The target is an acyl carrier protein from Actinomycetes, possibly one domain of a longer protein: MKAIDLDSLIEILIEHGERDEDMDDELTAEQRDVPLADLGFDSLGVFNATVRISEQYGVEIPYDDVVQAKTLDDIVTVVNKTLATQGN
The starting binder, a three-helix miniprotein, is: NEDDEEDDRRLEILLDFLEDLLDRVEKRIRKAEERGLEEEAERLRERGERIIDIFLDSIKLDGPSLKSDLRSVIRAALESARRELRRRR

A model of the two together, with the target as the first chain:
Amino acid sequence: MKAIDLDSLIEILIEHGERDEDMDDELTAEQRDVPLADLGFDSLGVFNATVRISEQYGVEIPYDDVVQAKTLDDIVTVVNKTLATQGN
Amino acid sequence: NEDDEEDDRRLEILLDFLEDLLDRVEKRIRKAEERGLEEEAERLRERGERIIDIFLDSIKLDGPSLKSDLRSVIRAALESARRELRRRR
Repeated sequence: MKAIDLDSLIEILIEHGERDEDMDDELTAEQRDVPLADLGFDSLGVFNATVRISEQYGVEIPYDDVVQAKTLDDIVTVVNKTLATQGN
Repeated sequence: NEDDEEDDRRLEILLDFLEDLLDRVEKRIRKAEERGLEEEAERLRERGERIIDIFLDSIKLDGPSLKSDLRSVIRAALESARRELRRRR
């Protein structure tokens, strides 16, 4: 099972993250350290994206880990940790 | 015990997150109602209930009284959203 990369996460967030419509910039990998709230994502959008990632990668991402994610890098880390431990 | 205290602290973090999710769902329902999108508002209410069920199933809670307390908080939040929908019917 392959690890998720930042570009793949960005695609999922664009489609399923319910980004604030008032945001007028493009979401890019250069924003990897910017807090998700400053990028226009709230907890519901992050939750939706997490559910989609679980479906696409065939794993169950622990909600406890998602609650702690503040940035794009944090989500990548949580997803790749889950992929490494659930073994596909 | 120390394990019980650590579990209590983790639970407070998760409950705070659940409250934030409910606030976001309620905001989306209000937005849909302000735009006259009644079918979307109904779908958002059902989605909120499904999100709560998914959340409760995904966390490991020990103790039946905690489940009862979470149900009470959830019902109160959803009742507020349901009163807004019924007022428009």
Every structure and every change in binding described here comes from a computational model's predictions; none of it was observed in an experiment.

What happens if two residues on the binder's first helix change together, R10K keeping a positive charge and F17M replacing an aromatic ring with a flexible, sulfur-containing chain? The pair is predicted to be deleterious, so the starting design remains the working design. Neither version has a reliable predicted binding mode, so the contacts cannot say why, or which swap matters more.

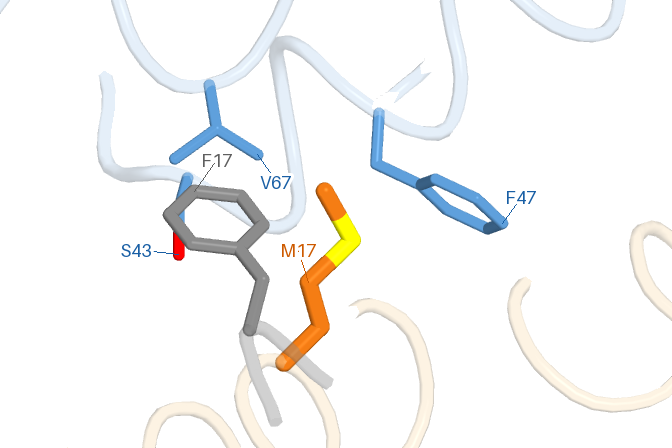
F17M, with the old side chain gray, the new one orange and target residues Ser43, Phe47 and Val67 blue; the old binder is laid onto the new pose. Each close-up shows one of several predicted models, with close polar atoms joined by dashes; some don't hold up in repeat predictions, and the text doesn't count them.

Can four swaps at once do better: L14V and R28M on helix 1, with R47W and F55V on helix 2? Together they are predicted to be damaging, and the working design stays as it was. L14V and F55V trim hydrophobic side chains, R28M removes a charge, and R47W trades a charge for a large aromatic ring. With no dependable pose before or after, the loss can't be assigned to any of them.

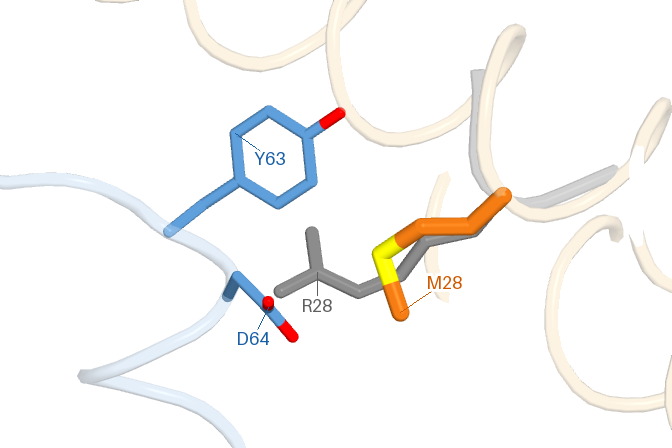
R28M, shown near target residues Tyr63 and Asp64, with the old binder laid onto the new pose.

What if Arg47 on helix 2 becomes a neutral, polar glutamine (R47Q), while R71K on helix 3 keeps its positive charge? This trial is predicted to be beneficial, and both swaps are carried forward. The model now gives a usable pose, in which Gln47 lightly meets the target's Glu18, Leu44 and Asn48, while Lys71 has no lasting contact with the target. That makes position 47 the likelier contributor, though the two swaps were not separated.

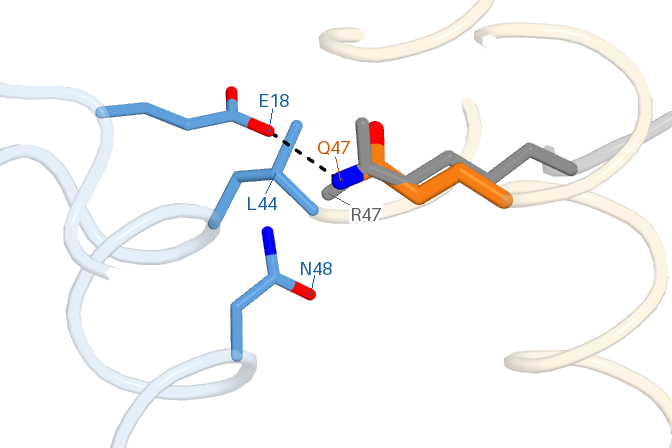
R47Q, beside target residues Glu18, Leu44 and Asn48.

How does helix 1 respond to I13H, which brings in a polar ring, and V25F, which brings in a bigger hydrophobic one? The combination is predicted to be strongly deleterious, and the working design is kept. Before the swaps, Ile13 rests against the target's Asp64 and Val25 against its Leu44. Afterwards the pose is no longer reliable. Perhaps the larger Phe25 is too bulky for its place, but the pairing leaves this open.

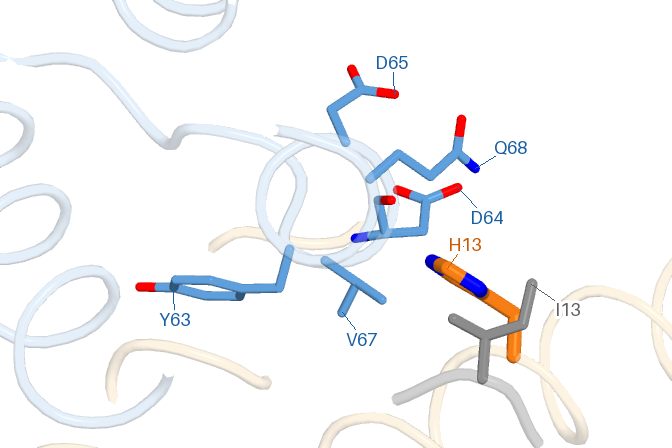
I13H, with target residues Tyr63, Asp64, Asp65, Val67 and Gln68; the variant is laid onto the earlier design's pose.

Could an aromatic ring replace the charge at position 24 of helix 1 (R24Y), with a smaller polar residue at 47 on helix 2 (Q47T)? The model says this is severely damaging, and neither swap is kept. Arg24 had paired its charge with the target's Asp42, hydrogen-bonded to Ser43 and lain against Leu44; Gln47 made only light contacts. A likely reason is the lost charge pairing, since tyrosine is neutral, but Q47T may share the blame.

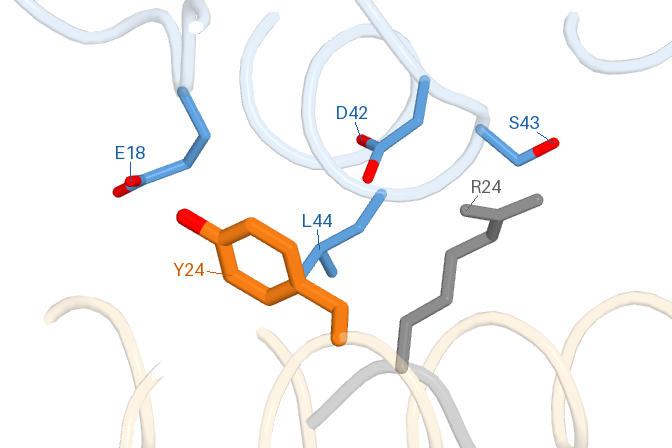
R24Y, near target residues Glu18, Asp42, Ser43 and Leu44.

What do Q47H and R50A do to neighboring turns of helix 2? They are predicted to be highly deleterious together, so the working design does not change. Arg50 had formed a salt bridge with the target's Glu55, which alanine cannot do. Losing that charge may contribute, yet histidine arrives at 47 in the same trial, and the new pose is too uncertain to divide the effect.

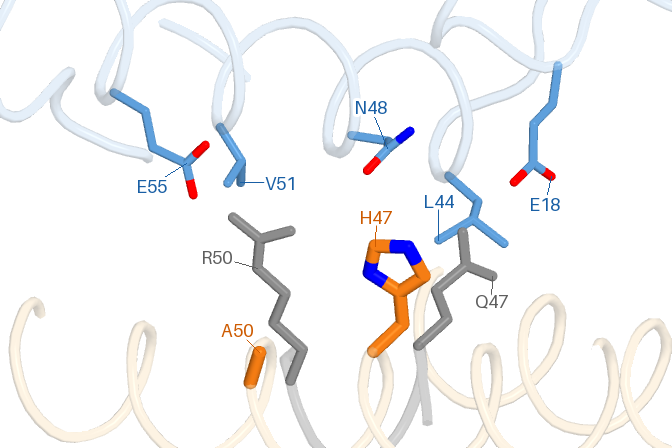
Q47H and R50A, with target residues Glu18, Leu44, Asn48, Val51 and Glu55.

Does helix 1 accept R10K, a swap of one positive residue for another, alongside L21P, which puts a proline in the middle of the helix? Predicted binding falls sharply: the pair is very damaging and is dropped. Arg10 had a salt bridge to the target's Asp64, and Leu21 sat against Ser43, Leu44 and Phe47. Proline commonly disrupts helices, which probably explains much of the loss, although R10K is not tested alone.

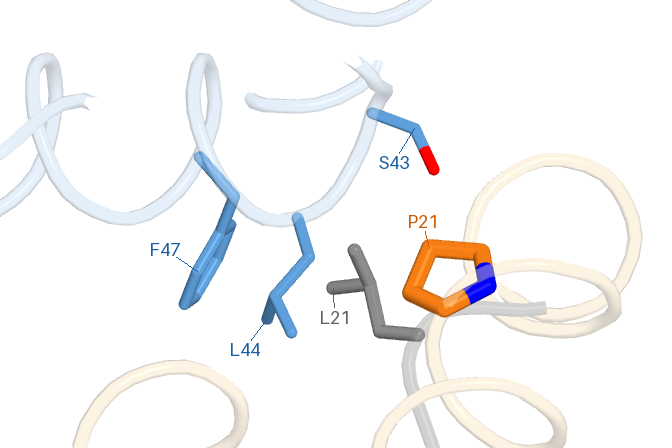
L21P, facing target residues Ser43, Leu44 and Phe47; the variant is laid onto the earlier design's pose.

What if position 47 turns hydrophobic (Q47L) while Arg50 becomes histidine (R50H)? This trial is predicted to be advantageous, and both swaps join the working design. Leu47 now lies firmly against the target's Leu44 and Glu18, whereas His50 gives up the salt bridge to target Glu55 for light contact there and at Val51. Elsewhere, the binder's Arg28 and Arg35 gain polar contacts with Glu18 and Glu21, while Arg10 loses its salt bridge to Asp64. The hydrophobic match between Leu47 and Leu44 may help outweigh such losses.

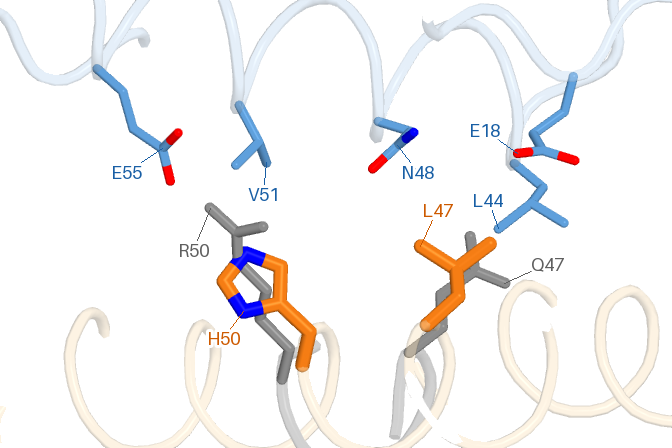
Q47L and R50H, with target residues Glu18, Leu44, Asn48, Val51 and Glu55.

Can small changes away from the main contacts matter, with N1S at the binder's first residue and D62N removing a negative charge near the end of helix 2? They are predicted to be beneficial, and both are retained. Neither residue has a lasting contact with the target before or after, and the binder's Phe55 even loses its packing against target Phe47. The contacts therefore don't explain the gain.

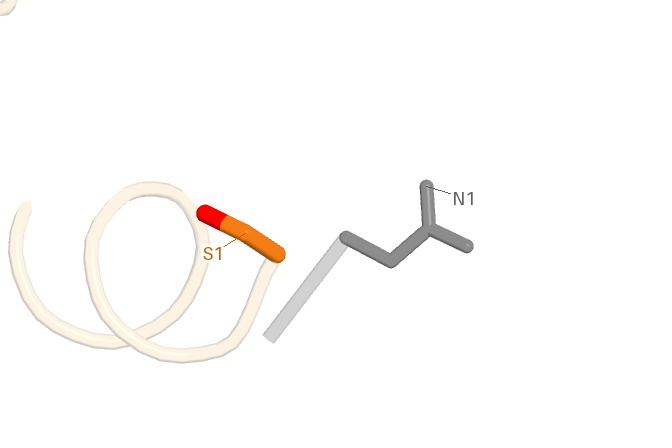
N1S, with the old binder laid onto the new pose and no target residue close enough to be drawn.

What follows from reshaping two hydrophobic residues (I13L, L21I), removing a charge (R24A) and adding an aromatic ring (S58Y)? The set of four is predicted to be advantageous and becomes part of the working design. Ile21 keeps Leu21's contacts with Ser43, Leu44 and Phe47, Leu13 shifts its light touch from Asp64 to Val67 and Gln68, and Ala24 retains only packing against Asp42. The clearest addition is Tyr58, which packs on the target's Pro62 and Tyr63 and hydrogen-bonds to Asp64 and the backbone of Tyr63. Its ring and hydroxyl suit that mixed surface, a plausible but unisolated source of the gain.

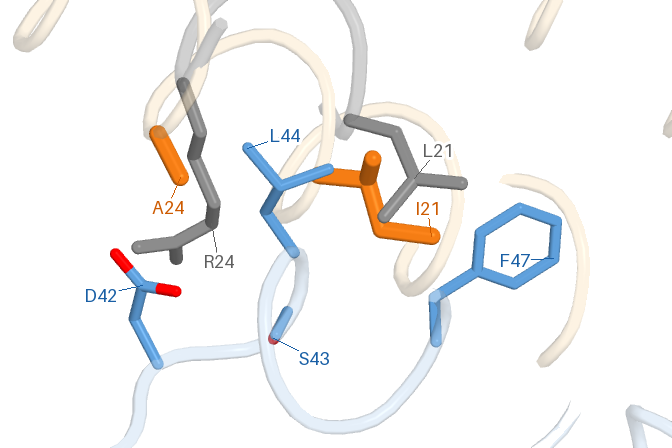
L21I and R24A, with target residues Asp42, Ser43, Leu44 and Phe47.

Would the binder do well with less positive charge on helix 1 (R28Y, K31N, R35L) and a new positive charge on helix 2 (N62R)? The group is predicted to be profoundly deleterious, and the working design stands. Arg28 had salt bridges to the target's Glu18 and Asp42, and Arg35 had one to Glu21; Lys31 had no steady contact, and Asn62 only brushed Glu60. Removing two positive partners from an acidic area is a reasonable explanation, though not a proven one.

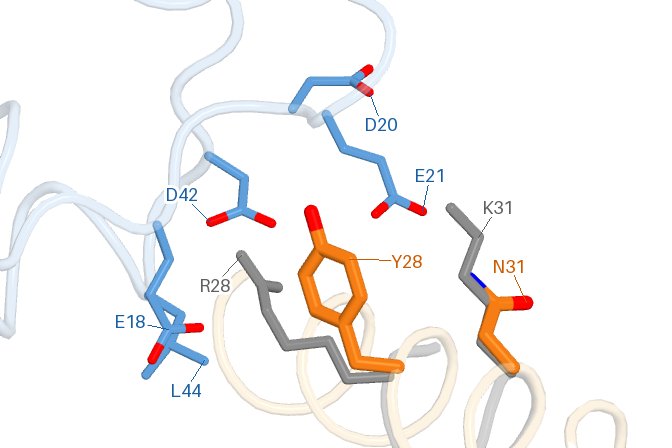
R28Y and K31N, near target residues Glu18, Asp20, Glu21, Asp42 and Leu44; the variant is laid onto the earlier design's pose.

Can a histidine stand in for the phenylalanine at position 17, with D20N one turn along the same helix? This trial is predicted to be damaging, and the earlier residues stay. Phe17 packs against the target's Ser43, Phe47, Val66 and Val67; His17 keeps only Val67. Residue 20 lightly touches Ser43 either way, so the poorer fit of a more polar ring at 17 is the likelier cause.

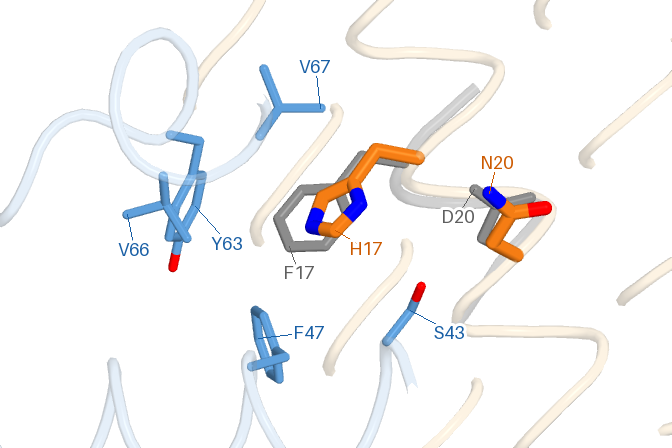
F17H and D20N, with target residues Ser43, Phe47, Tyr63, Val66 and Val67.

What if helix 1 loses its charge at 10 (R10L), its ring at 17 (F17A) and its side chain at 20 (D20G), while K31S shortens position 31? The outcome is predicted to be heavily deleterious, and nothing is carried forward. The binder settles into a different pose: residues 10, 17 and 20 no longer hold the target, and Ser31 gains a hydrogen bond to Glu60. Alanine's small size offers little to replace Phe17's packing, but the four effects can't be separated.

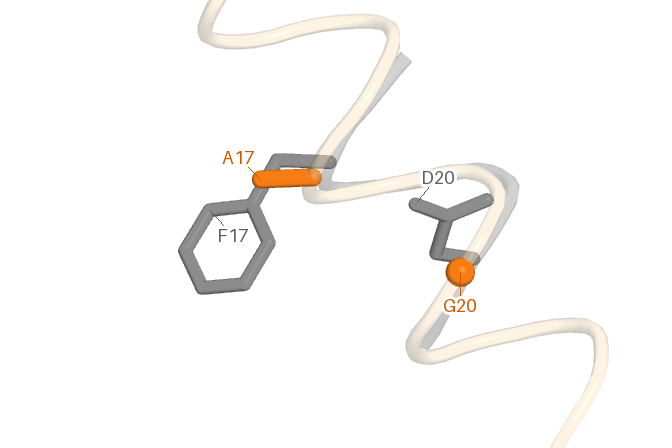
F17A and D20G, with the old binder laid onto the new pose and no target residue close enough to be drawn.

Does methionine at 17 fare differently in this later design, now paired with R10N? The two swaps are predicted to be extremely damaging, so the working design is unchanged. Met17 still packs on Val66 and Val67 and picks up Tyr63, but it leaves Ser43 and Phe47. Asn10 only grazes Asp64, where Arg10 had a salt bridge, and Tyr58 loses its hydrogen bond to Asp64. The missing charge at 10 is one probable factor among several.

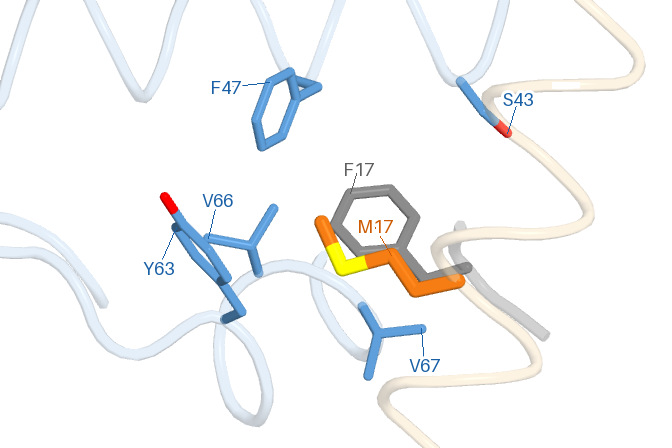
F17M, with target residues Ser43, Phe47, Tyr63, Val66 and Val67.

How about a larger ring at 17 (F17W), along with L14D, A24H and R28Y on the same helix? Predicted binding drops steeply; the combination is markedly deleterious and is set aside. Leu14 had packed on the target's Tyr63 and Asp64, and Arg28 had paired with Glu18 and Asp42. L14D places a negative charge near Asp64 and R28Y removes a positive one, so unfavorable charge is a likely reason. The trial doesn't show whether tryptophan itself is a problem.

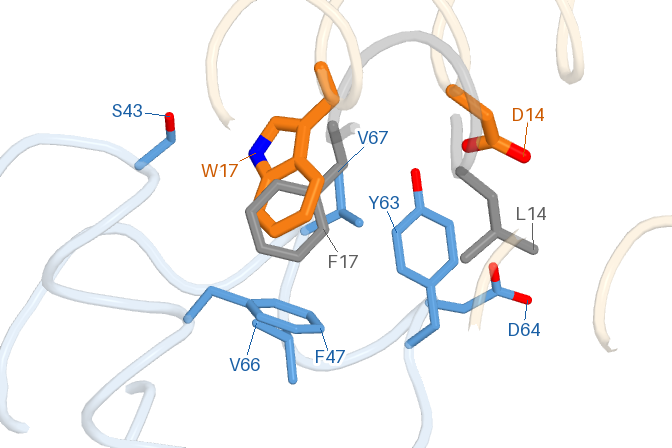
F17W and L14D, with target residues Ser43, Phe47, Tyr63, Asp64, Val66 and Val67.

What if the hydrophobic side chains are altered on both helices, with I21L on helix 1 and I51L and F55V on helix 2, plus D20S? The set is predicted to be very deleterious, and the working design holds. Leu21 keeps all of Ile21's contacts and Ser20 gains a hydrogen bond to Ser43. However, the pose shifts, residue 51 loses its packing on the target's Phe47, and residue 55 loses Phe47 and Tyr63. The loss of hydrophobic contact from helix 2 probably matters most.

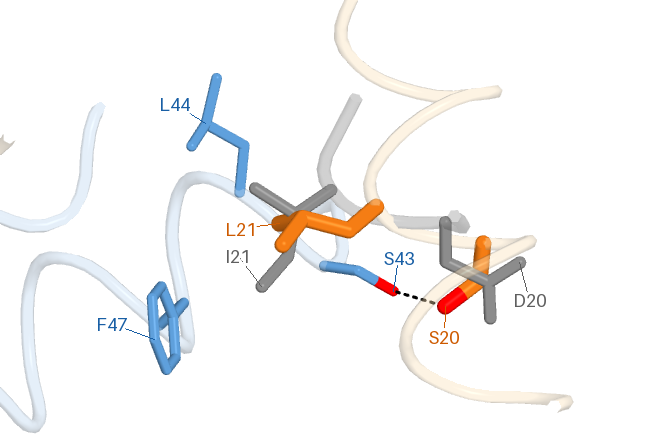
I21L and D20S, with target residues Ser43, Leu44 and Phe47.

Can two hydrophobic positions take polar side chains, L14T on helix 1 and Q again at 47 on helix 2 (L47Q)? The pair is predicted to be beneficial, and both swaps enter the working design. Thr14 still packs on Tyr63 but leaves Asp64, where Arg10 and Leu13 now pack instead. Gln47 keeps its contact with Leu44. Tyr58 loses its contacts with Pro62 and Asp64, so the gain isn't free of cost. Smaller, more polar Thr14 may suit the edge beside Asp64 better, but L47Q could also be responsible.

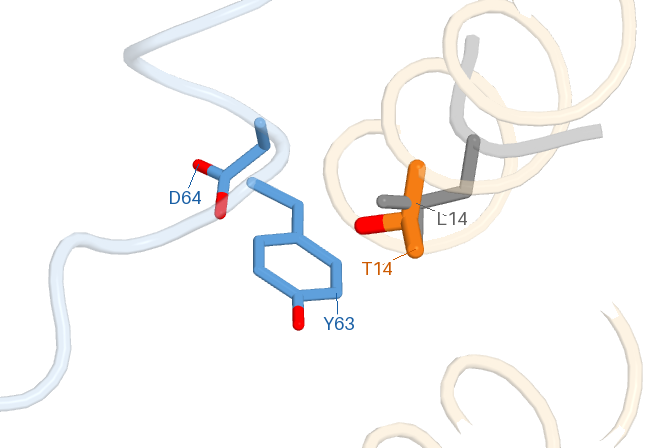
L14T, beside target residues Tyr63 and Asp64.

Does it matter if a negative residue gets shorter (E6D) while another becomes hydrophobic (D20L), both on helix 1? The trial is predicted to be neutral, so the swaps are not adopted. Residue 6 has no lasting contact with the target in either version, and residue 20 lightly touches Ser43 and Val67 in both. Those unchanged contacts fit the unchanged outcome.

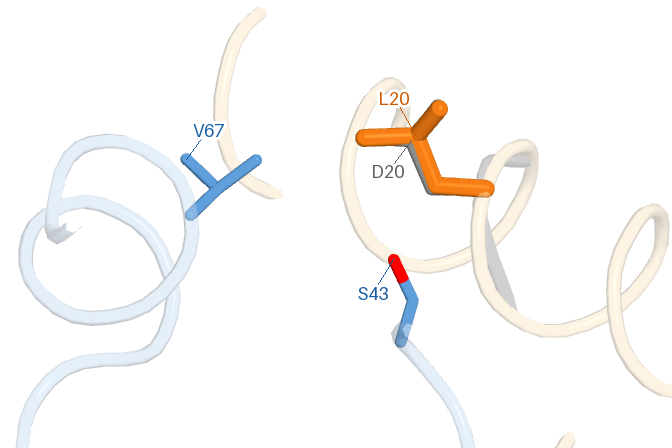
D20L, near target residues Ser43 and Val67.

The best design overall is therefore the one carrying L14T and L47Q, predicted to be far better than the start: SEDDEEDDRRLELTLDFLEDILDAVEKRIRKAEERGLEEEAERLREQGEHIIDIFLDYIKLNGPSLKSDLKSVIRAALESARRELRRRR

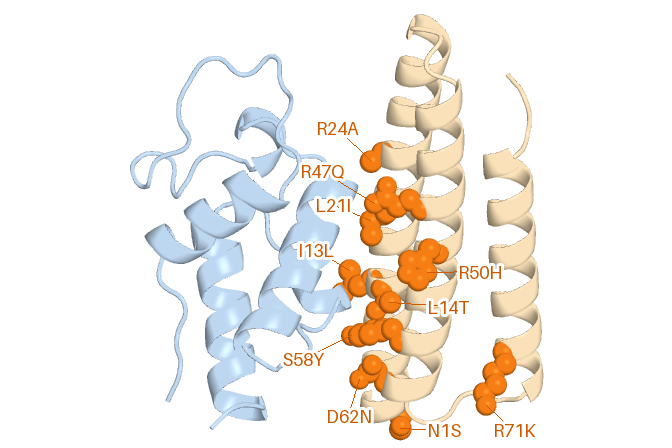
The whole final complex, with the target pale blue, the binder pale orange and the side chains that differ from the start as orange spheres.

What, then, does this target want from a binder? The predictions favor two helices that place a hydrophobic core around the target's Phe47, Leu44, Tyr63, Val66 and Val67, with positive charge at its acidic rim. Phe17 is central to that core: methionine, histidine, alanine and tryptophan all appear only in losing trials, though always with other swaps. Position 21 needs a branched hydrophobic side chain; leucine and isoleucine make the same contacts, while proline is best avoided. On helix 2, Ile51 and Phe55 supply further packing, and trials that trim Phe55 to valine do poorly.

At the rim, Arg28 pairs with Glu18 and Asp42, and Arg35 with Glu21; trials that remove these charges lose. Arginine also looks the safer choice at 10, near Asp64, although no trial tests it alone. Position 24 is less strict, since alanine appears in a winning set, but tyrosine and histidine appear in losing ones. Tyrosine at 58 suits the surface around Glu60 and Tyr63. Position 47 works with either glutamine or leucine, and threonine is favored at 14, where aspartate sits in a losing set. Position 20 seems to have little influence. The main things to avoid are a broken first helix, lost hydrophobic packing around Phe47, and negative charge added beside the target's own acids.